# Tuning a minibinder against a bacterial four-helix bundle

The target was a bacterial four-helix bundle protein, possibly one domain of a longer chain. Its site was mostly helical, with hydrophobic side chains set among many lysines.

Target sequence: MANYKKLIVWQKAHQLALEVYRLTENFPKSEQYSLTLQLKRAVLSIPTNIVEGYNRKSKREFAYFIDISLGSLAEVEYLLDFSVDIGYIKSENLVLIRELIEEVGKLLWSIQKTKLQP

Starting 68-residue minibinder: SEEELEKVQMQVGDFYYDNMDEAGELLLNKNLSKEETFEKLEKIMDEDPDASEEMRKAVREIFEELLQ

Folding the sequences together gives this model.
Amino acid sequence: MANYKKLIVWQKAHQLALEVYRLTENFPKSEQYSLTLQLKRAVLSIPTNIVEGYNRKSKREFAYFIDISLGSLAEVEYLLDFSVDIGYIKSENLVLIRELIEEVGKLLWSIQKTKLQP
Amino acid sequence: SEEELEKVQMQVGDFYYDNMDEAGELLLNKNLSKEETFEKLEKIMDEDPDASEEMRKAVREIFEELLQ
């Protein structure tokens, strides 16, 4: 029924979301409804839009949702960089997360590029 | 011609959608040389009855860009 779980792009995006959620457990409670909420929403949007697009009728609609996931990935990368700059995260604690971001990006871009070529 | 380009683009999209997991595994596999990666990619395309030479070239170009 929910065949999206076999998709490698979903598996990697899901793993990224789990790692980011775990990372935010160390964020100050004062950010619970600000930076932490924004980051969690952005990272969860990545696999959510993959699922949404996968259930659509056409490949063009799938690509539309993949583009949304790409935007959310860029937002996550920025918010994590900001979190390092403001001192909430040490950069060395992002090694796995940055690897997952790179992998998710490669997979999302590979899908996007297949429909953007004239 | 524009019709030929649209045909190739559709073929690329259809191929990739149908083979998304295998292609994704190749893109992420750090244990393969670039040469091994393209060899395996060609094998996937060999199994597609609709693969044209133009489609194969376009898919290879996408992989070249992403594997840099």

The binder's helix 1 lay against target L7, I8, F62, L107, I111 and T114, while helix 3 met target W109, S110 and K113. All structures and binding changes here were computed, and none was checked by experiment. Each step applied mutations to the running best, initially the starting binder.

## The middle of helix 1 and the helix 3 face

Step 1 changed Y to S at position 16, D to Q at 21, E to V at 25 and E to Y at 65. Predicted binding was far weaker. Y16 had hydrogen-bonded to target S110, D21 and E25 had touched target I8, and E65 had formed a salt bridge with target K113. The variant could not be placed reliably, but losing a ring and a charge pair plausibly contributed.

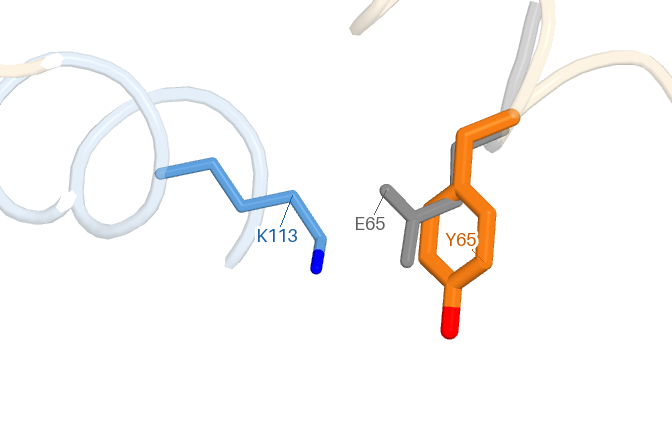
E to Y at position 65 beside target K113, with the variant laid onto the earlier pose, the old side chain gray, the new orange and the target blue. Throughout, dashed lines are the polar contacts of just the one model drawn; the discussion ignores those that don't recur across predictions.

Step 2 tried D to E at position 14, M to T at 20, D to Y at 21 and I to Y at 62. Computed binding went down sharply, leaving no dependable model of the complex. M20 had rested on target F62 and I111, a greasy patch that short, polar threonine probably suited poorly. The new tyrosines may also have crowded the interface.

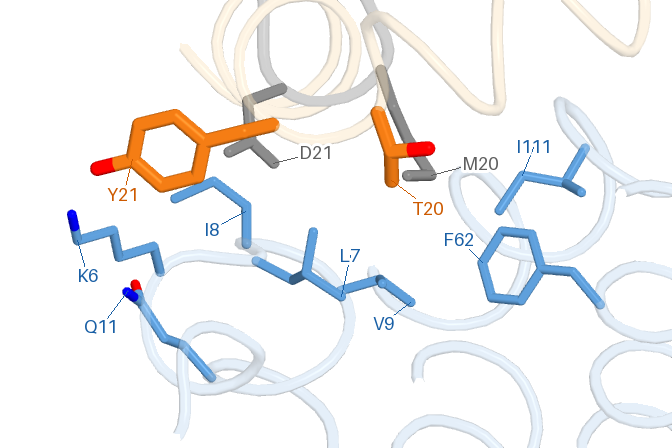
D to Y at position 21 and M to T at 20, with target L7, I8, F62 and I111.

Step 3 combined Q to E at position 9, Y to F at 17, D to N at 21 and L to I at 66. This design was predicted to bind more tightly and became the running best. N21 kept the hydrogen bond to the backbone of target I8 and added one to that of K6, perhaps because an amide can donate as well as accept. F17 additionally reached target Y54, I66 reached target K106, and E9 exchanged target K115 for Q117. No single mutation could take the credit.

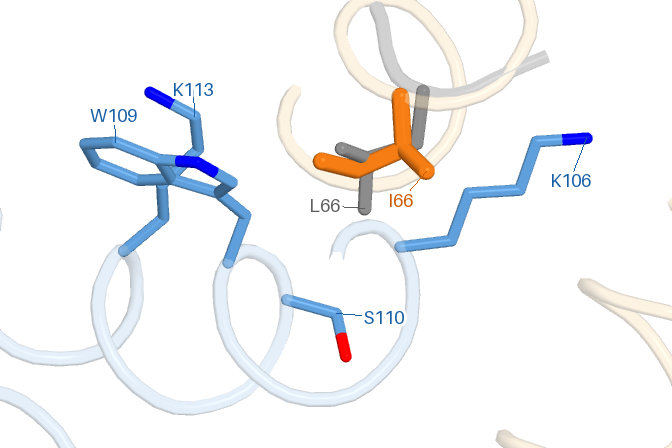
L to I at position 66 among target K106, W109, S110 and K113.

Step 4 changed L to W at position 5, V to N at 12, D to Q at 18 and L to I at 28. The variant was predicted to bind far worse. N12 lost valine's contact with target T114, and I28 gave up target K106 while gaining I8. The binder shifted, breaking D14's salt bridge to target K59 and Y16's hydrogen bond. Positions 5 and 18 made no lasting contact before or after, so disturbed packing at 12 or 28 seemed the likelier cause.

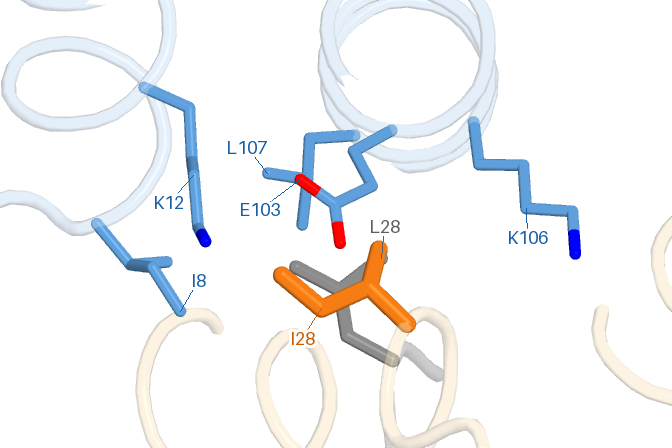
L to I at position 28 with target I8, K12, E103, K106 and L107.

Step 5 introduced F to K at position 17, N to D at 21 and I to E at 66. Predicted binding was much weaker, and no convincing pose emerged. F17 had lain against target F62 and I66 against target W109, so burying charges beside those aromatic rings was probably costly.

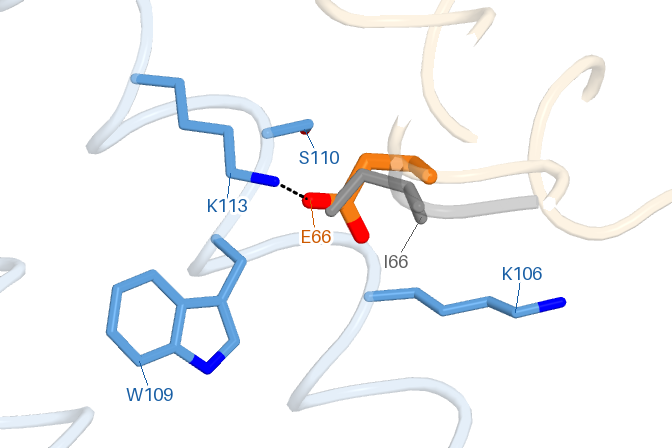
I to E at position 66 near target K106, W109, S110 and K113.

Step 6 made E to D at position 9, N to H at 21 and E to R at 65. Computed binding fell steeply, with the binder's placement uncertain. Histidine may have fitted poorly where N21 had bonded to the target backbone, and arginine put a positive charge where glutamate had paired with target K113.

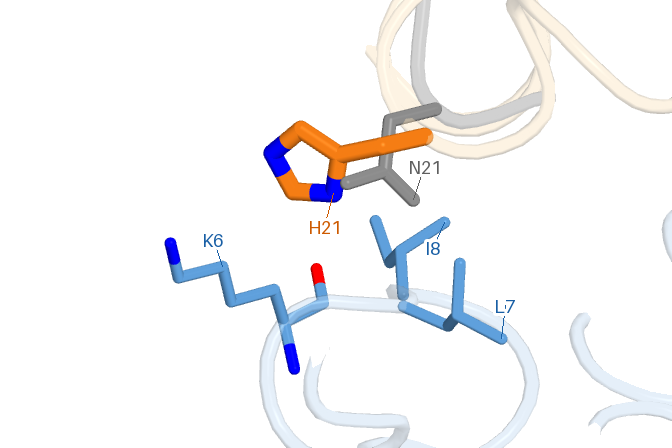
N to H at position 21 beside target K6, L7 and I8.

## Along the contact face of helix 1

Step 7 changed only Y to F at position 16, and the design was predicted to bind more weakly. Without its hydroxyl, the ring still touched target S110 but lost the hydrogen bond, along with its contacts to target I111 and T114. New contacts from L5 and E9 to target L116 did not compensate. This isolated mutation suggested that the hydroxyl helped seat the ring.

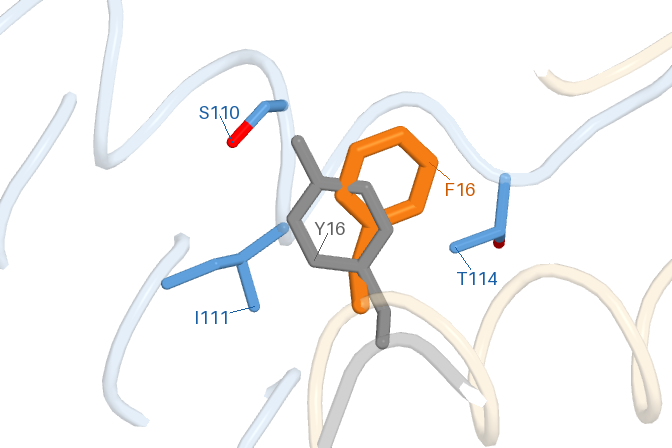
Y to F at position 16 with target S110, I111 and T114.

Step 8 tried L to V at position 5, D to L at 18 and L to G at 28. Predicted binding was far weaker, with no trustworthy pose. Of the replaced residues, only L28 had steadily touched the target, at K12, E103, K106 and L107. Glycine removed that side chain and may also have loosened the helix.

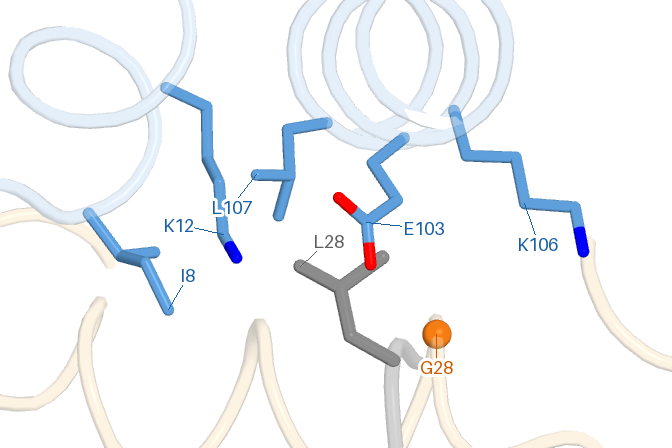
L to G at position 28 among target I8, K12, E103, K106 and L107.

Step 9 combined E to S at position 9, M to L at 20 and I to Q at 62. Computed binding went down a long way. L20 kept target F62 and I111 and added L7, but S9 only grazed the target, and Q62 merely brushed target S110, K113 and T114. Y16's hydrogen bond disappeared, although D18 gained a salt bridge to target K59. Losing isoleucine's nonpolar packing was one plausible cause.

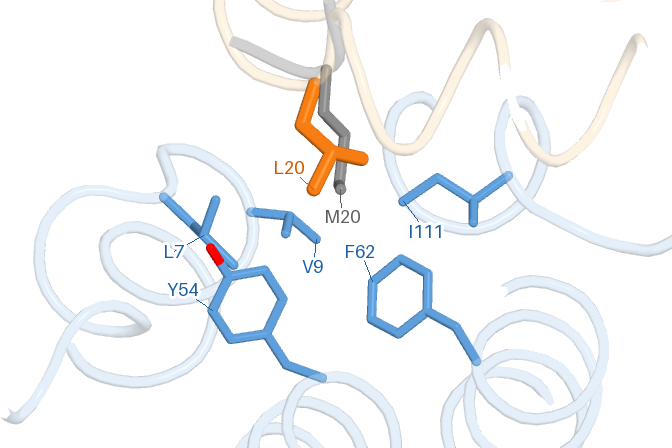
M to L at position 20 near target L7, Y54, F62 and I111.

Step 10 changed L to W at position 5, Y to S at 16 and L to W at 27. The result was predicted to bind much worse and had no well-defined pose. Serine retained a hydroxyl but probably lacked the reach and bulk that tyrosine offered target S110, I111 and T114. The tryptophans' share remained unknown.

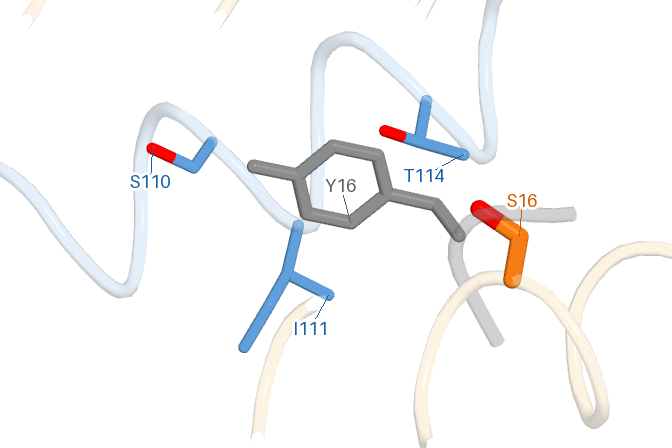
Y to S at position 16 beside target S110, I111 and T114.

Step 11 made L to F at position 5, Y to T at 16, N to Q at 21 and L to Y at 27. Predicted binding was again far weaker, and the new contacts could not be assigned. Threonine removed Y16's ring, while glutamine's extra carbon may have misaligned the amide with the backbone of target K6 and I8.

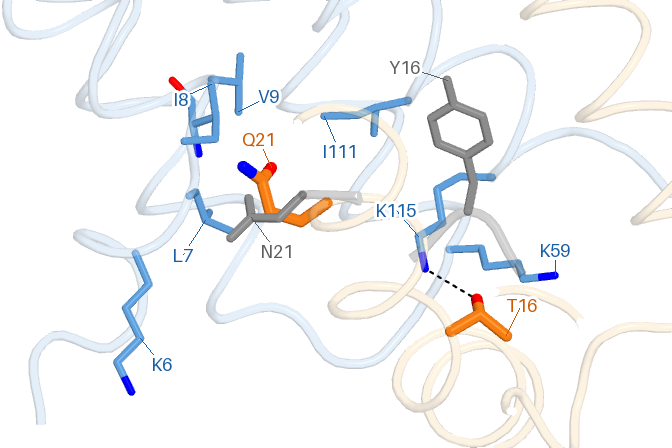
N to Q at position 21 and Y to T at 16, with target K6, L7, I8 and I111.

Step 12 brought M to L at position 20, S to T at 52 and E to D at 65. Computed binding went up, making this the running best. L20 retained target F62 and I111, D65 retained the salt bridge to target K113, and T52 sat in a loop without stable target contact. Elsewhere, V8 and E9 picked up target L116, and E9 also met K115. The unchanged partners of the mutated residues left the gain unexplained.

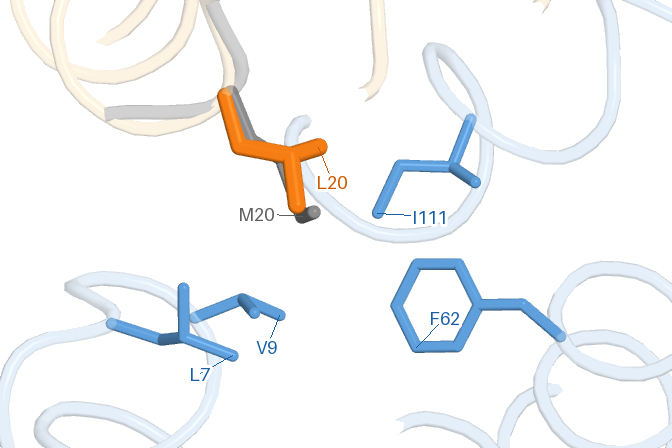
M to L at position 20 with target L7, V9, F62 and I111.

Step 13 tried L to M at position 20, G to F at 24, L to W at 27 and L to N at 28. The variant was predicted to bind far more weakly and found no credible placement. Methionine had been tolerated earlier, which pointed toward the other mutations. Large rings may not have fitted near target L107 and K106, and asparagine probably sacrificed L28's nonpolar packing.

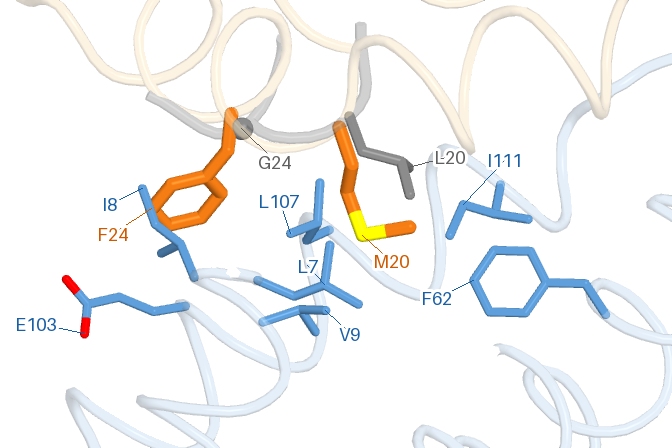
L to M at position 20 and G to F at 24, with target F62, E103, L107 and I111.

## Around target T114

Step 14 changed V to T at position 12, Y to L at 16 and E to Y at 25. Predicted binding was weaker. T12 only skimmed target T114, and L16 kept T114 but lost target S110 and I111. Y25 still touched target I8, as glutamate had. The result was consistent with a need for tyrosine at 16.

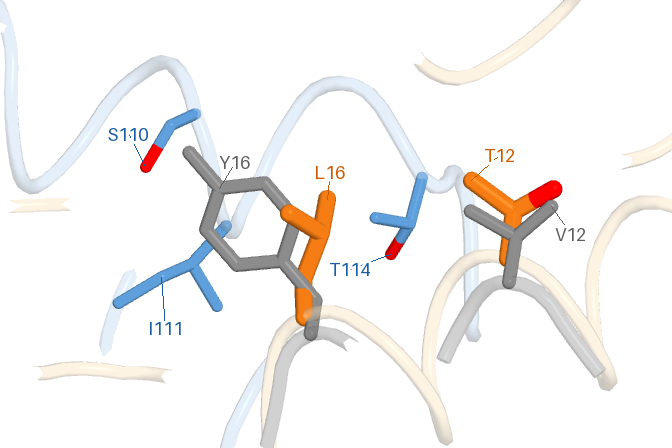
Y to L at position 16 and V to T at 12, beside target S110, I111 and T114.

Step 15 changed only G to M at position 13. The design was predicted to bind better and became the running best. Glycine had scarcely reached target K59 and T114, whereas methionine lay against both, plus R60 and K115. Its flexible side chain probably filled a gap along the hydrocarbon stems of those basic residues. Neighbors adjusted too: E9 hydrogen-bonded to the backbone of target L116, and F17 left target Y54 and took over I111 from Y16.

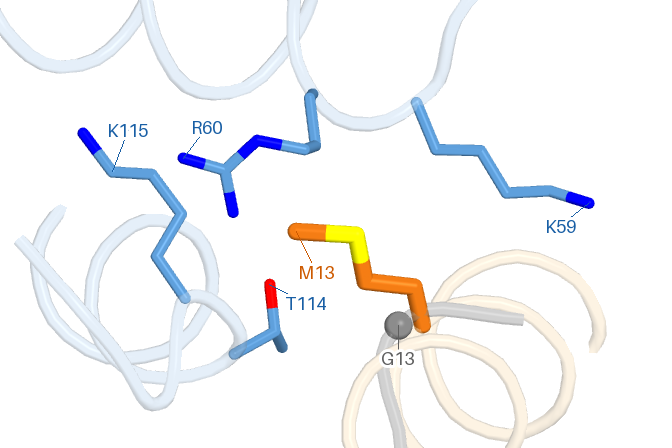
G to M at position 13 among target K59, R60, T114 and K115.

Step 16 combined M to D at position 13, Y to Q at 16, I to Y at 62 and I to H at 66. Computed binding dropped heavily, with no reliable pose. The replaced residues had covered target T114, S110 and W109, so more polar substitutes probably undermined packing by both helices.

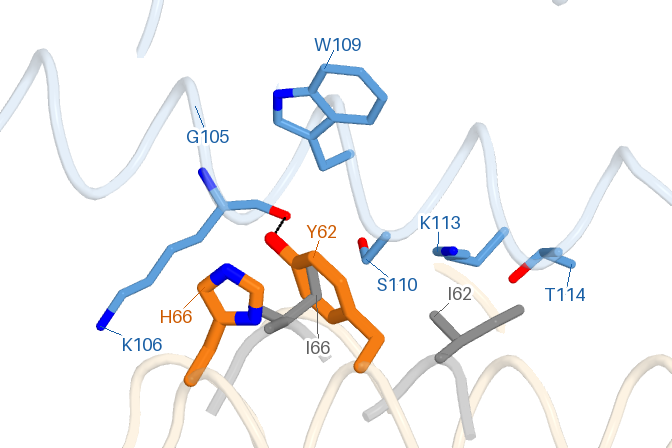
I to Y at position 62 and I to H at 66, with target W109, S110, K113 and T114.

## The whole interface

The best design came from step 15 and also carried the mutations of steps 3 and 12. It was predicted to bind far more tightly than the start.

Final sequence: SEEELEKVEMQVMDFYFDNLNEAGELLLNKNLSKEETFEKLEKIMDEDPDATEEMRKAVREIFEDILQ

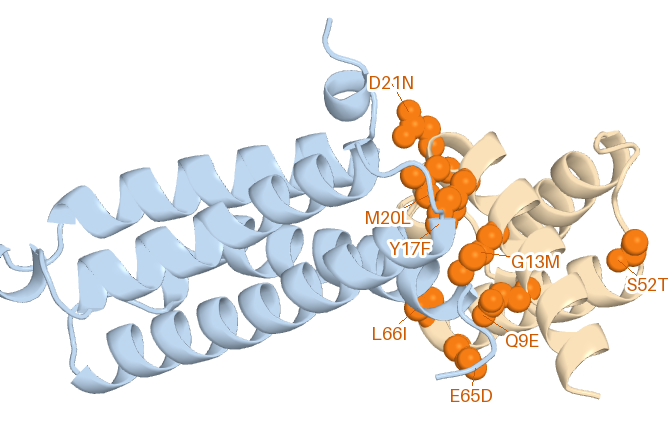
The final complex, with the target pale blue, the binder pale orange and side chains differing from the start as orange spheres.

On the binder's helix 1, the predictions favored tyrosine at 16, bonding to target S110, and methionine at 13, beside target K59 and R60. Only these preferences were tested singly. Grouped mutations suggested a nonpolar face of V12, F17, L20 and L28, supported by I62 and I66 on helix 3, with a short amide at 21 reading the target backbone. Acidic residues at 9, 14, 30 and 65 were not interchangeable in role: E9, D14 and D65 paired with target R60, K59 and K113, whereas position 30 instead held a lysine, opposite target E99.

The predictions disfavored replacing Y16, and went against combinations that put polar or charged groups on the nonpolar face, removed the acid at 65, or added large rings at 21, 24, 27 or 62.